# Mutations in a minibinder against a bacterial glutaredoxin domain-containing protein

The binder covers a surface of the target, a bacterial glutaredoxin domain-containing protein, that is built mostly from helices and the loops around them. It offers a mixture of nonpolar side chains, charged groups and exposed backbone.

Target sequence: MITVYGMPSCPDCAAVEEQIRGREDFRMVDIGAHVVHLKAFLHLRDTCPEFDEARRMGYAGIPCFVLEDGSVTLDPKDVGLE

Starting binder, 71 residues: GELSEEENRMIEEFFEGLFADMGPEEVFSTPSRAMVLRLFLREHFIRNGASEETIRRALSAFDSLLEAFLQ

All structures and outcomes here come from computed predictions of the interface, and no affinity is measured. Each mutant is made from the best design so far, called the template, and is compared with it. The first template is the starting binder, which cannot be placed reliably on the target.

1. R47Y replaces an arginine in the binder's second helix, whose contacts are unknown, with tyrosine. The prediction is essentially no change from the template, and the mutation is not kept. The mutant's placement is also uncertain, so there are no contacts to interpret.

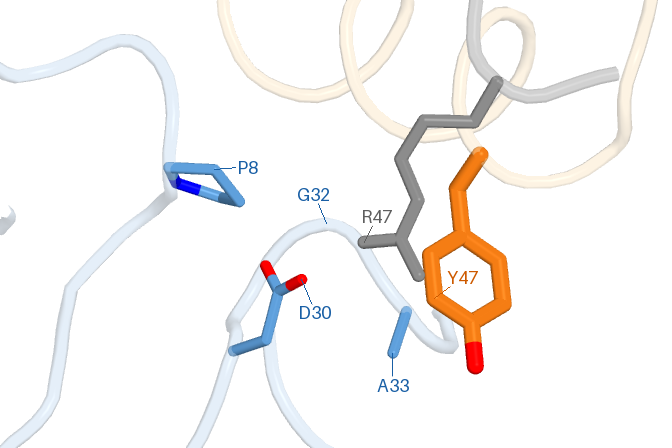
R47Y, with the old side chain in gray, the new one in orange, and target P8, D30, G32 and A33 in blue. Dashes in these pictures mark polar contacts in a single prediction; the discussion ignores those that don't recur across predictions.

2. F40Q puts glutamine in place of a second-helix phenylalanine with no established partners. After F40Q, the predicted affinity is lower, and the template stands. No reliable binding mode emerges, so the loss of nonpolar surface is only a possible cause.

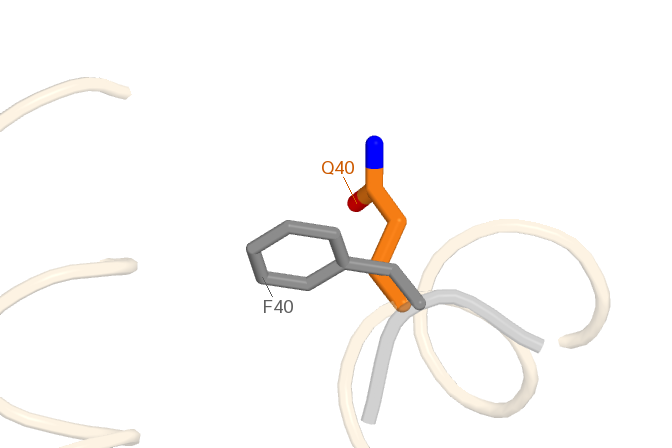
F40Q, with the old binder laid onto the new pose and no target residue close enough to draw.

3. L39M changes the neighboring leucine, whose contacts are likewise undefined. Adding L39M should make binding about the same, so L39 stays. The mutant can be placed, with M39 against target M7 and A60, but these contacts bring no evident advantage.

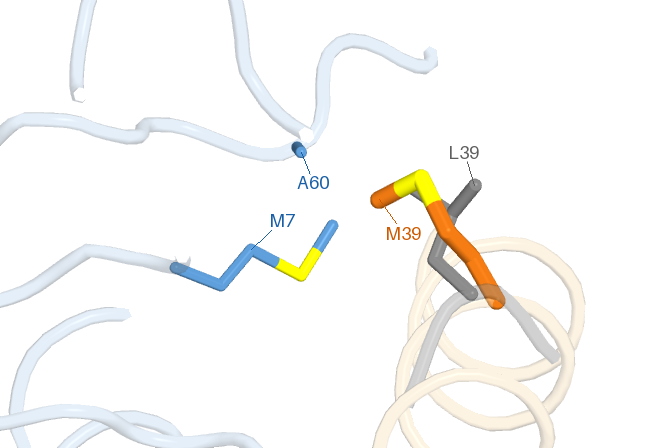
L39M beside target M7 and A60.

4. F40R swaps the phenylalanine, still without known partners, for arginine. Introduced into the binder, it lowers the predicted affinity and is dropped. The complex remains unresolved, although glutamine and arginine together suggest that this position prefers a nonpolar side chain.

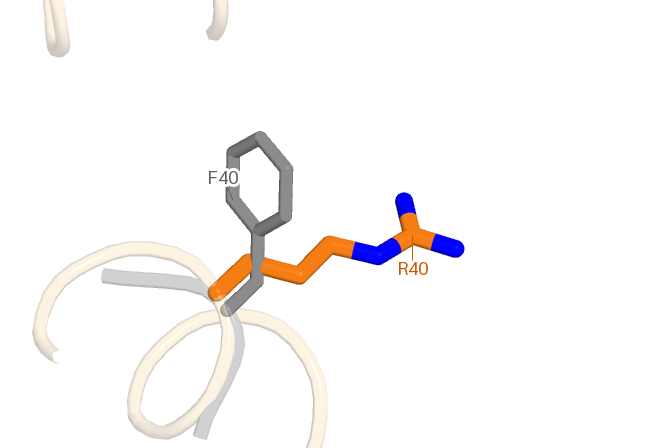
F40R, with the old binder laid onto the new pose and no target residue within drawing range.

5. A20Y enlarges an alanine in a binder loop, with no contacts yet assigned. Modelled binding is level with the template, which keeps A20. The tyrosine only grazes target K39, probably too lightly to matter.

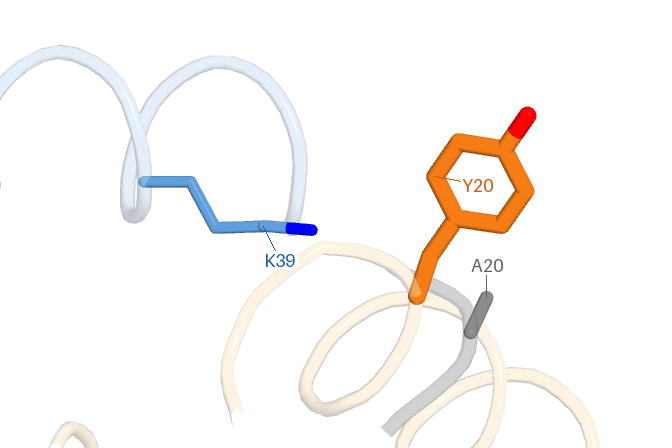
A20Y near target K39.

6. P31I replaces a proline early in the binder's second helix, also without defined contacts. After P31I, the computed affinity is lower, and the proline stays. The mutant has no dependable placement, so contacts cannot explain the loss.

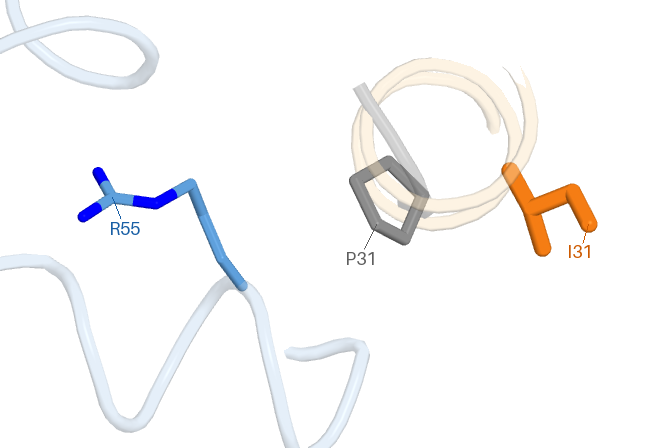
P31I near target R55.

7. R47Q exchanges the arginine, its partners still unknown, for a shorter, neutral glutamine. Adding R47Q is expected to tighten binding, and this mutant becomes the template. The binder now has a defined position, with Q47 resting on target P8 and G32 and hydrogen bonding to target D30. A compact amide plausibly fits this spot better than either arginine or tyrosine.

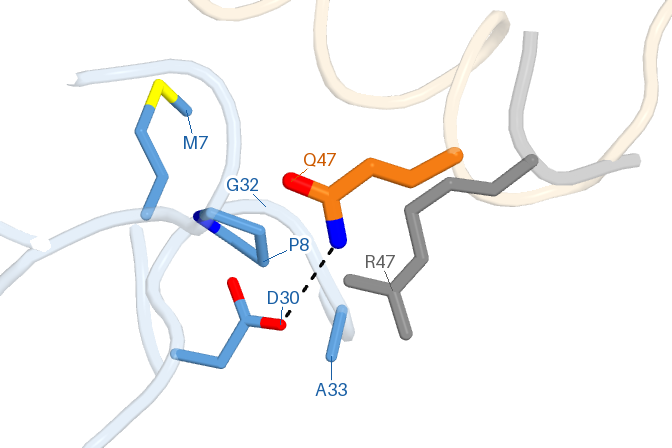
R47Q among target M7, P8, D30, G32 and A33.

8. F40R is made on the new template, where binder F40 nestles among target M7, I31, L38, F41, L42 and A60. The predicted affinity is severely compromised, and the mutation is discarded. The binder loses its defined position, probably because this hydrophobic pocket offers nothing to offset a buried charge.

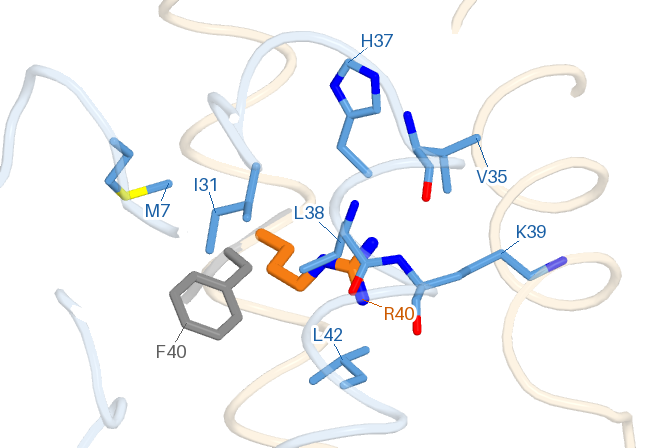
F40R laid onto the template's pose, near target M7, I31, V35, H37, L38, K39 and L42.

9. R33F removes a second-helix arginine that lies against target L42 and D46 and forms a salt bridge with the latter. The prediction is a regression from the template, which is retained. The mutant cannot be placed with confidence. Phenylalanine cannot pair with an aspartate's charge, which may account for the loss.

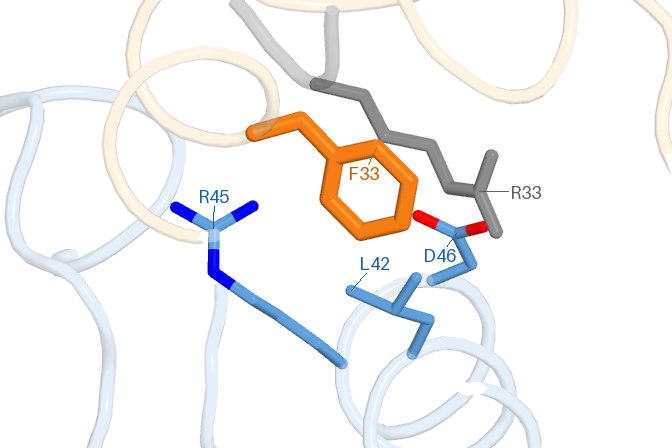
R33F beside target L42, R45 and D46.

10. F40Q replaces the ring that occupies the target pocket around M7, L38 and F41. After F40Q, the modelled affinity is far lower, so F40 stays. The binding mode becomes uncertain, suggesting that even an uncharged polar group is a poor match for this nonpolar lining.

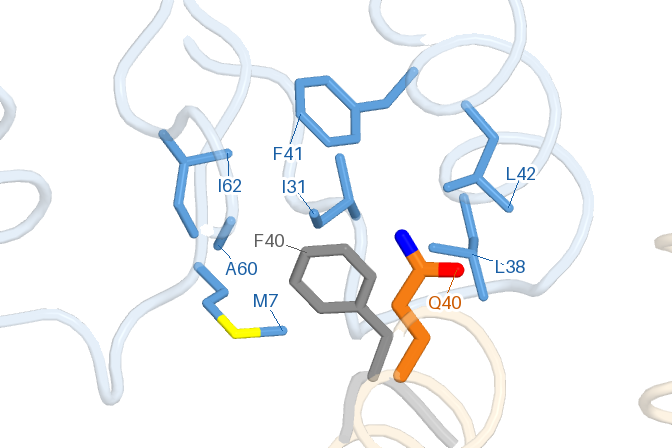
F40Q laid onto the template's pose, among target M7, I31, L38, F41, L42, A60 and I62.

11. R33K substitutes lysine for the arginine that touches target L42 and pairs with target D46. Adding R33K is predicted to make binding much tighter, and it joins R47Q in the template. K33 keeps the salt bridge and gives up the L42 contact. Elsewhere, binder V36 gains a contact with target G58, and binder N48 hydrogen bonds to the backbone of target G32. The smaller cation may let the whole helix settle while preserving the charge pair that phenylalanine cannot make.

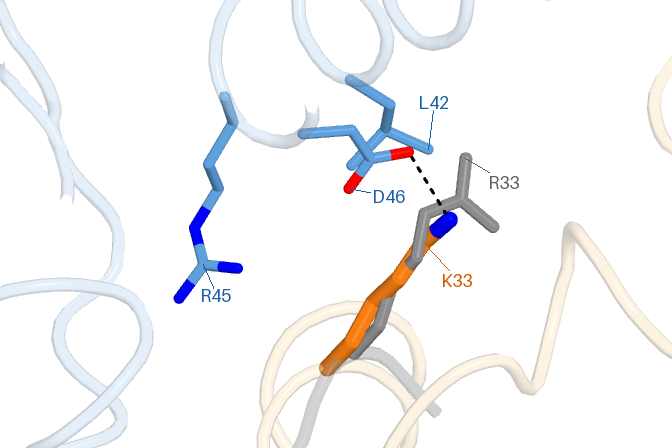
R33K beside target L42, R45 and D46.

12. F40Y adds a hydroxyl to the ring in the target's hydrophobic pocket. Introduced into the binder, it reduces the computed affinity and is not kept. Y40 touches target I31, G32, V35 and L38 and hydrogen bonds to the V35 backbone, but no longer meets M7, F41, L42 or A60. The binder shifts and picks up other contacts, while its F14 leaves target V35 and L38 and its G17 loses a backbone hydrogen bond to target K39. The hydroxyl's need for a polar partner may draw the ring out of the pocket.

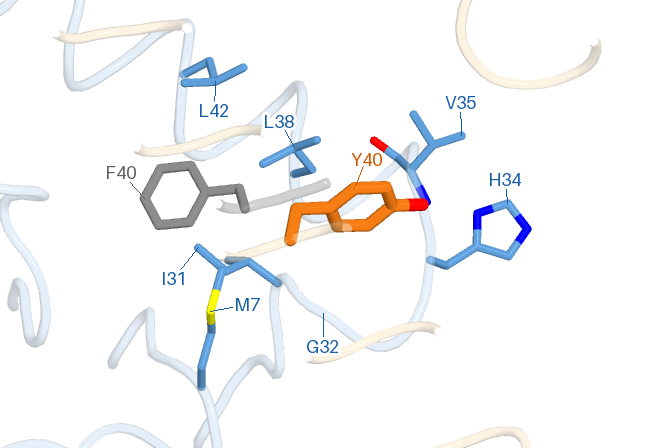
F40Y among target M7, I31, G32, H34, V35, L38 and L42.

13. D21E lengthens a binder loop aspartate that forms a salt bridge with target K39. The prediction is a large regression, and the template keeps D21. E21 retains the salt bridge and lies against target V35 and K39, but the binder shifts. Despite gains elsewhere, including a hydrogen bond from binder S32 to target R45, the F14 and G17 contacts are again lost. The extra methylene seems to preserve the charge pair at the expense of the overall fit.

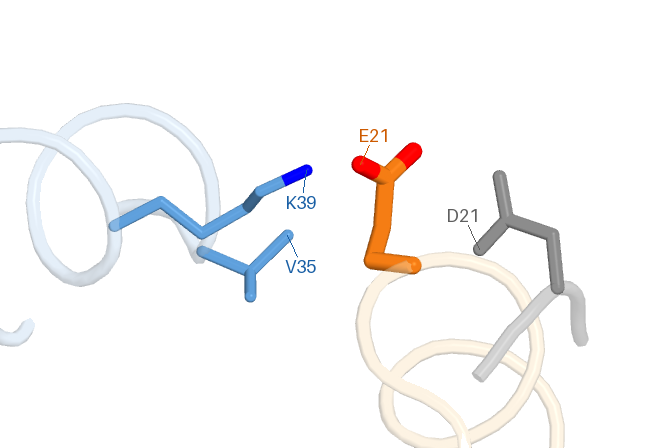
D21E, with the old binder laid onto the new pose, beside target V35 and K39.

14. L37A trims a second-helix leucine that only brushes target L38 and L42. After L37A, the predicted affinity is much lower, so L37 is retained. A37 makes no lasting target contact, and the binder moves, trading its F14 and G17 contacts for new ones through D21 and M22. The leucine's light touch hardly explains so large a loss, so it may instead support the binder's own helix packing.

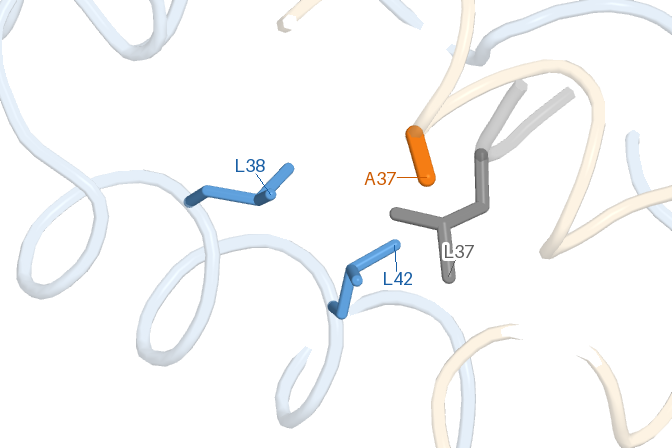
L37A near target L38 and L42.

15. F14I replaces a first-helix phenylalanine that rests on target V35 and L38. Adding F14I is expected to weaken binding greatly, and the template is unchanged. I14 just reaches V35. Binder L39 gains target M7, but binder V36 loses target G58, and F40 loses target L42 and A60. The shorter, branched side chain probably lacks the reach to keep both helices seated.

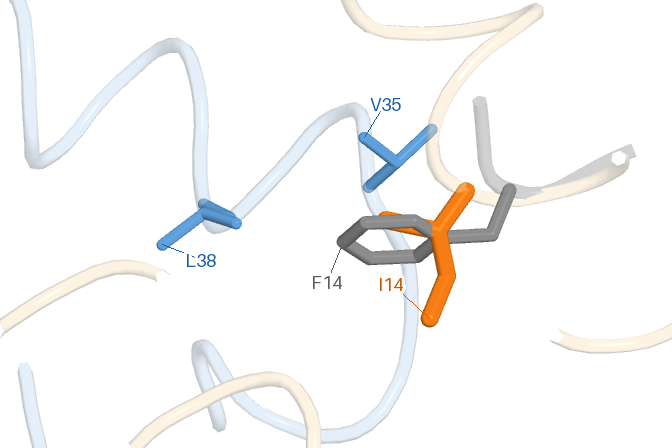
F14I beside target V35 and L38.

16. S32L replaces a second-helix serine that hydrogen bonds to the backbone of target R55. Introduced into the binder, it improves the predicted affinity and enters the template. L32 gives up that bond and lies against target G58. Glycine leaves its backbone accessible, and covering it with leucine may be worth more than a hydrogen bond for which water competes.

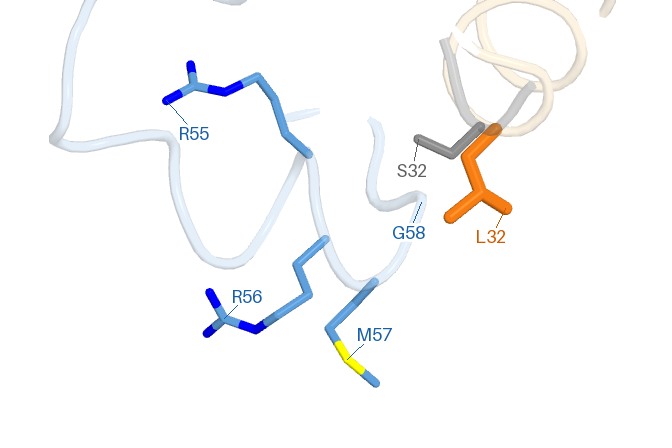
S32L beside target R55, R56, M57 and G58.

17. F40Y is made on the template carrying L32, where F40 still contacts target M7, I31, L38, F41, L42 and A60. Modelled binding falls far below the template's, and the mutation is dropped. The mutant has no trustworthy placement, consistent with a pocket that tolerates the hydroxyl poorly.

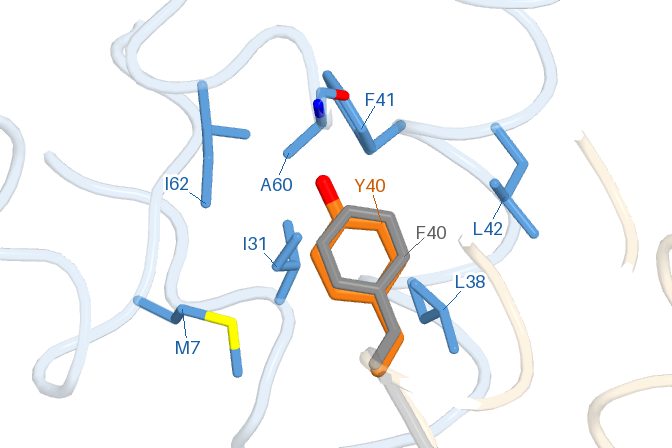
F40Y laid onto the template's pose, among target M7, I31, L38, F41, L42, A60 and I62.

The best design is S32L+R33K+R47Q. It has a confidently modelled interface and is predicted to bind far better than the starting binder.

Final sequence: GELSEEENRMIEEFFEGLFADMGPEEVFSTPLKAMVLRLFLREHFIQNGASEETIRRALSAFDSLLEAFLQ

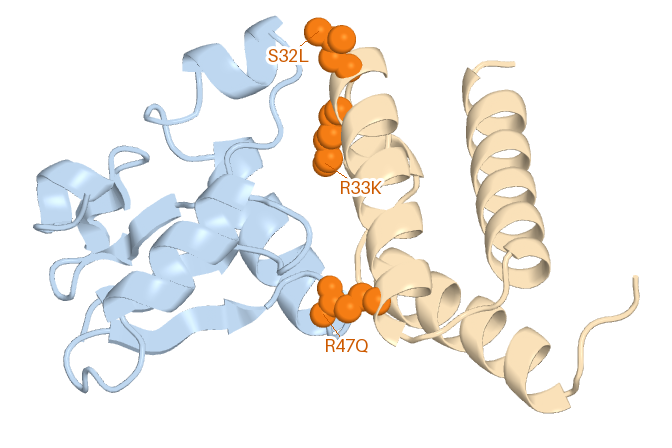
The final complex, with the target in pale blue, the binder in pale orange, and the side chains changed by S32L+R33K+R47Q as orange spheres.

The predictions favor a binder anchored by phenylalanine at position 40, in the pocket formed by target M7, I31, L38, F41, L42 and A60. A second phenylalanine at binder position 14 covers target V35 and L38. Along the second helix, they favor leucine at 32 against target G58, lysine at 33 paired with target D46, and glutamine at 47 bonded to target D30. Binder H44 and N48 also hydrogen bond to the backbone of target G32, and the backbones of binder G17, L18 and A20 engage target K39, though no mutant isolates these bonds.

The predictions argue against polar or charged groups at binder position 40, even tyrosine's hydroxyl, and against phenylalanine at 33, isoleucine at 14, alanine at 37 and glutamate at 21. Conservative mutations and lightly contacting residues need as much care as the anchor, because either can change how the whole binder sits on this surface.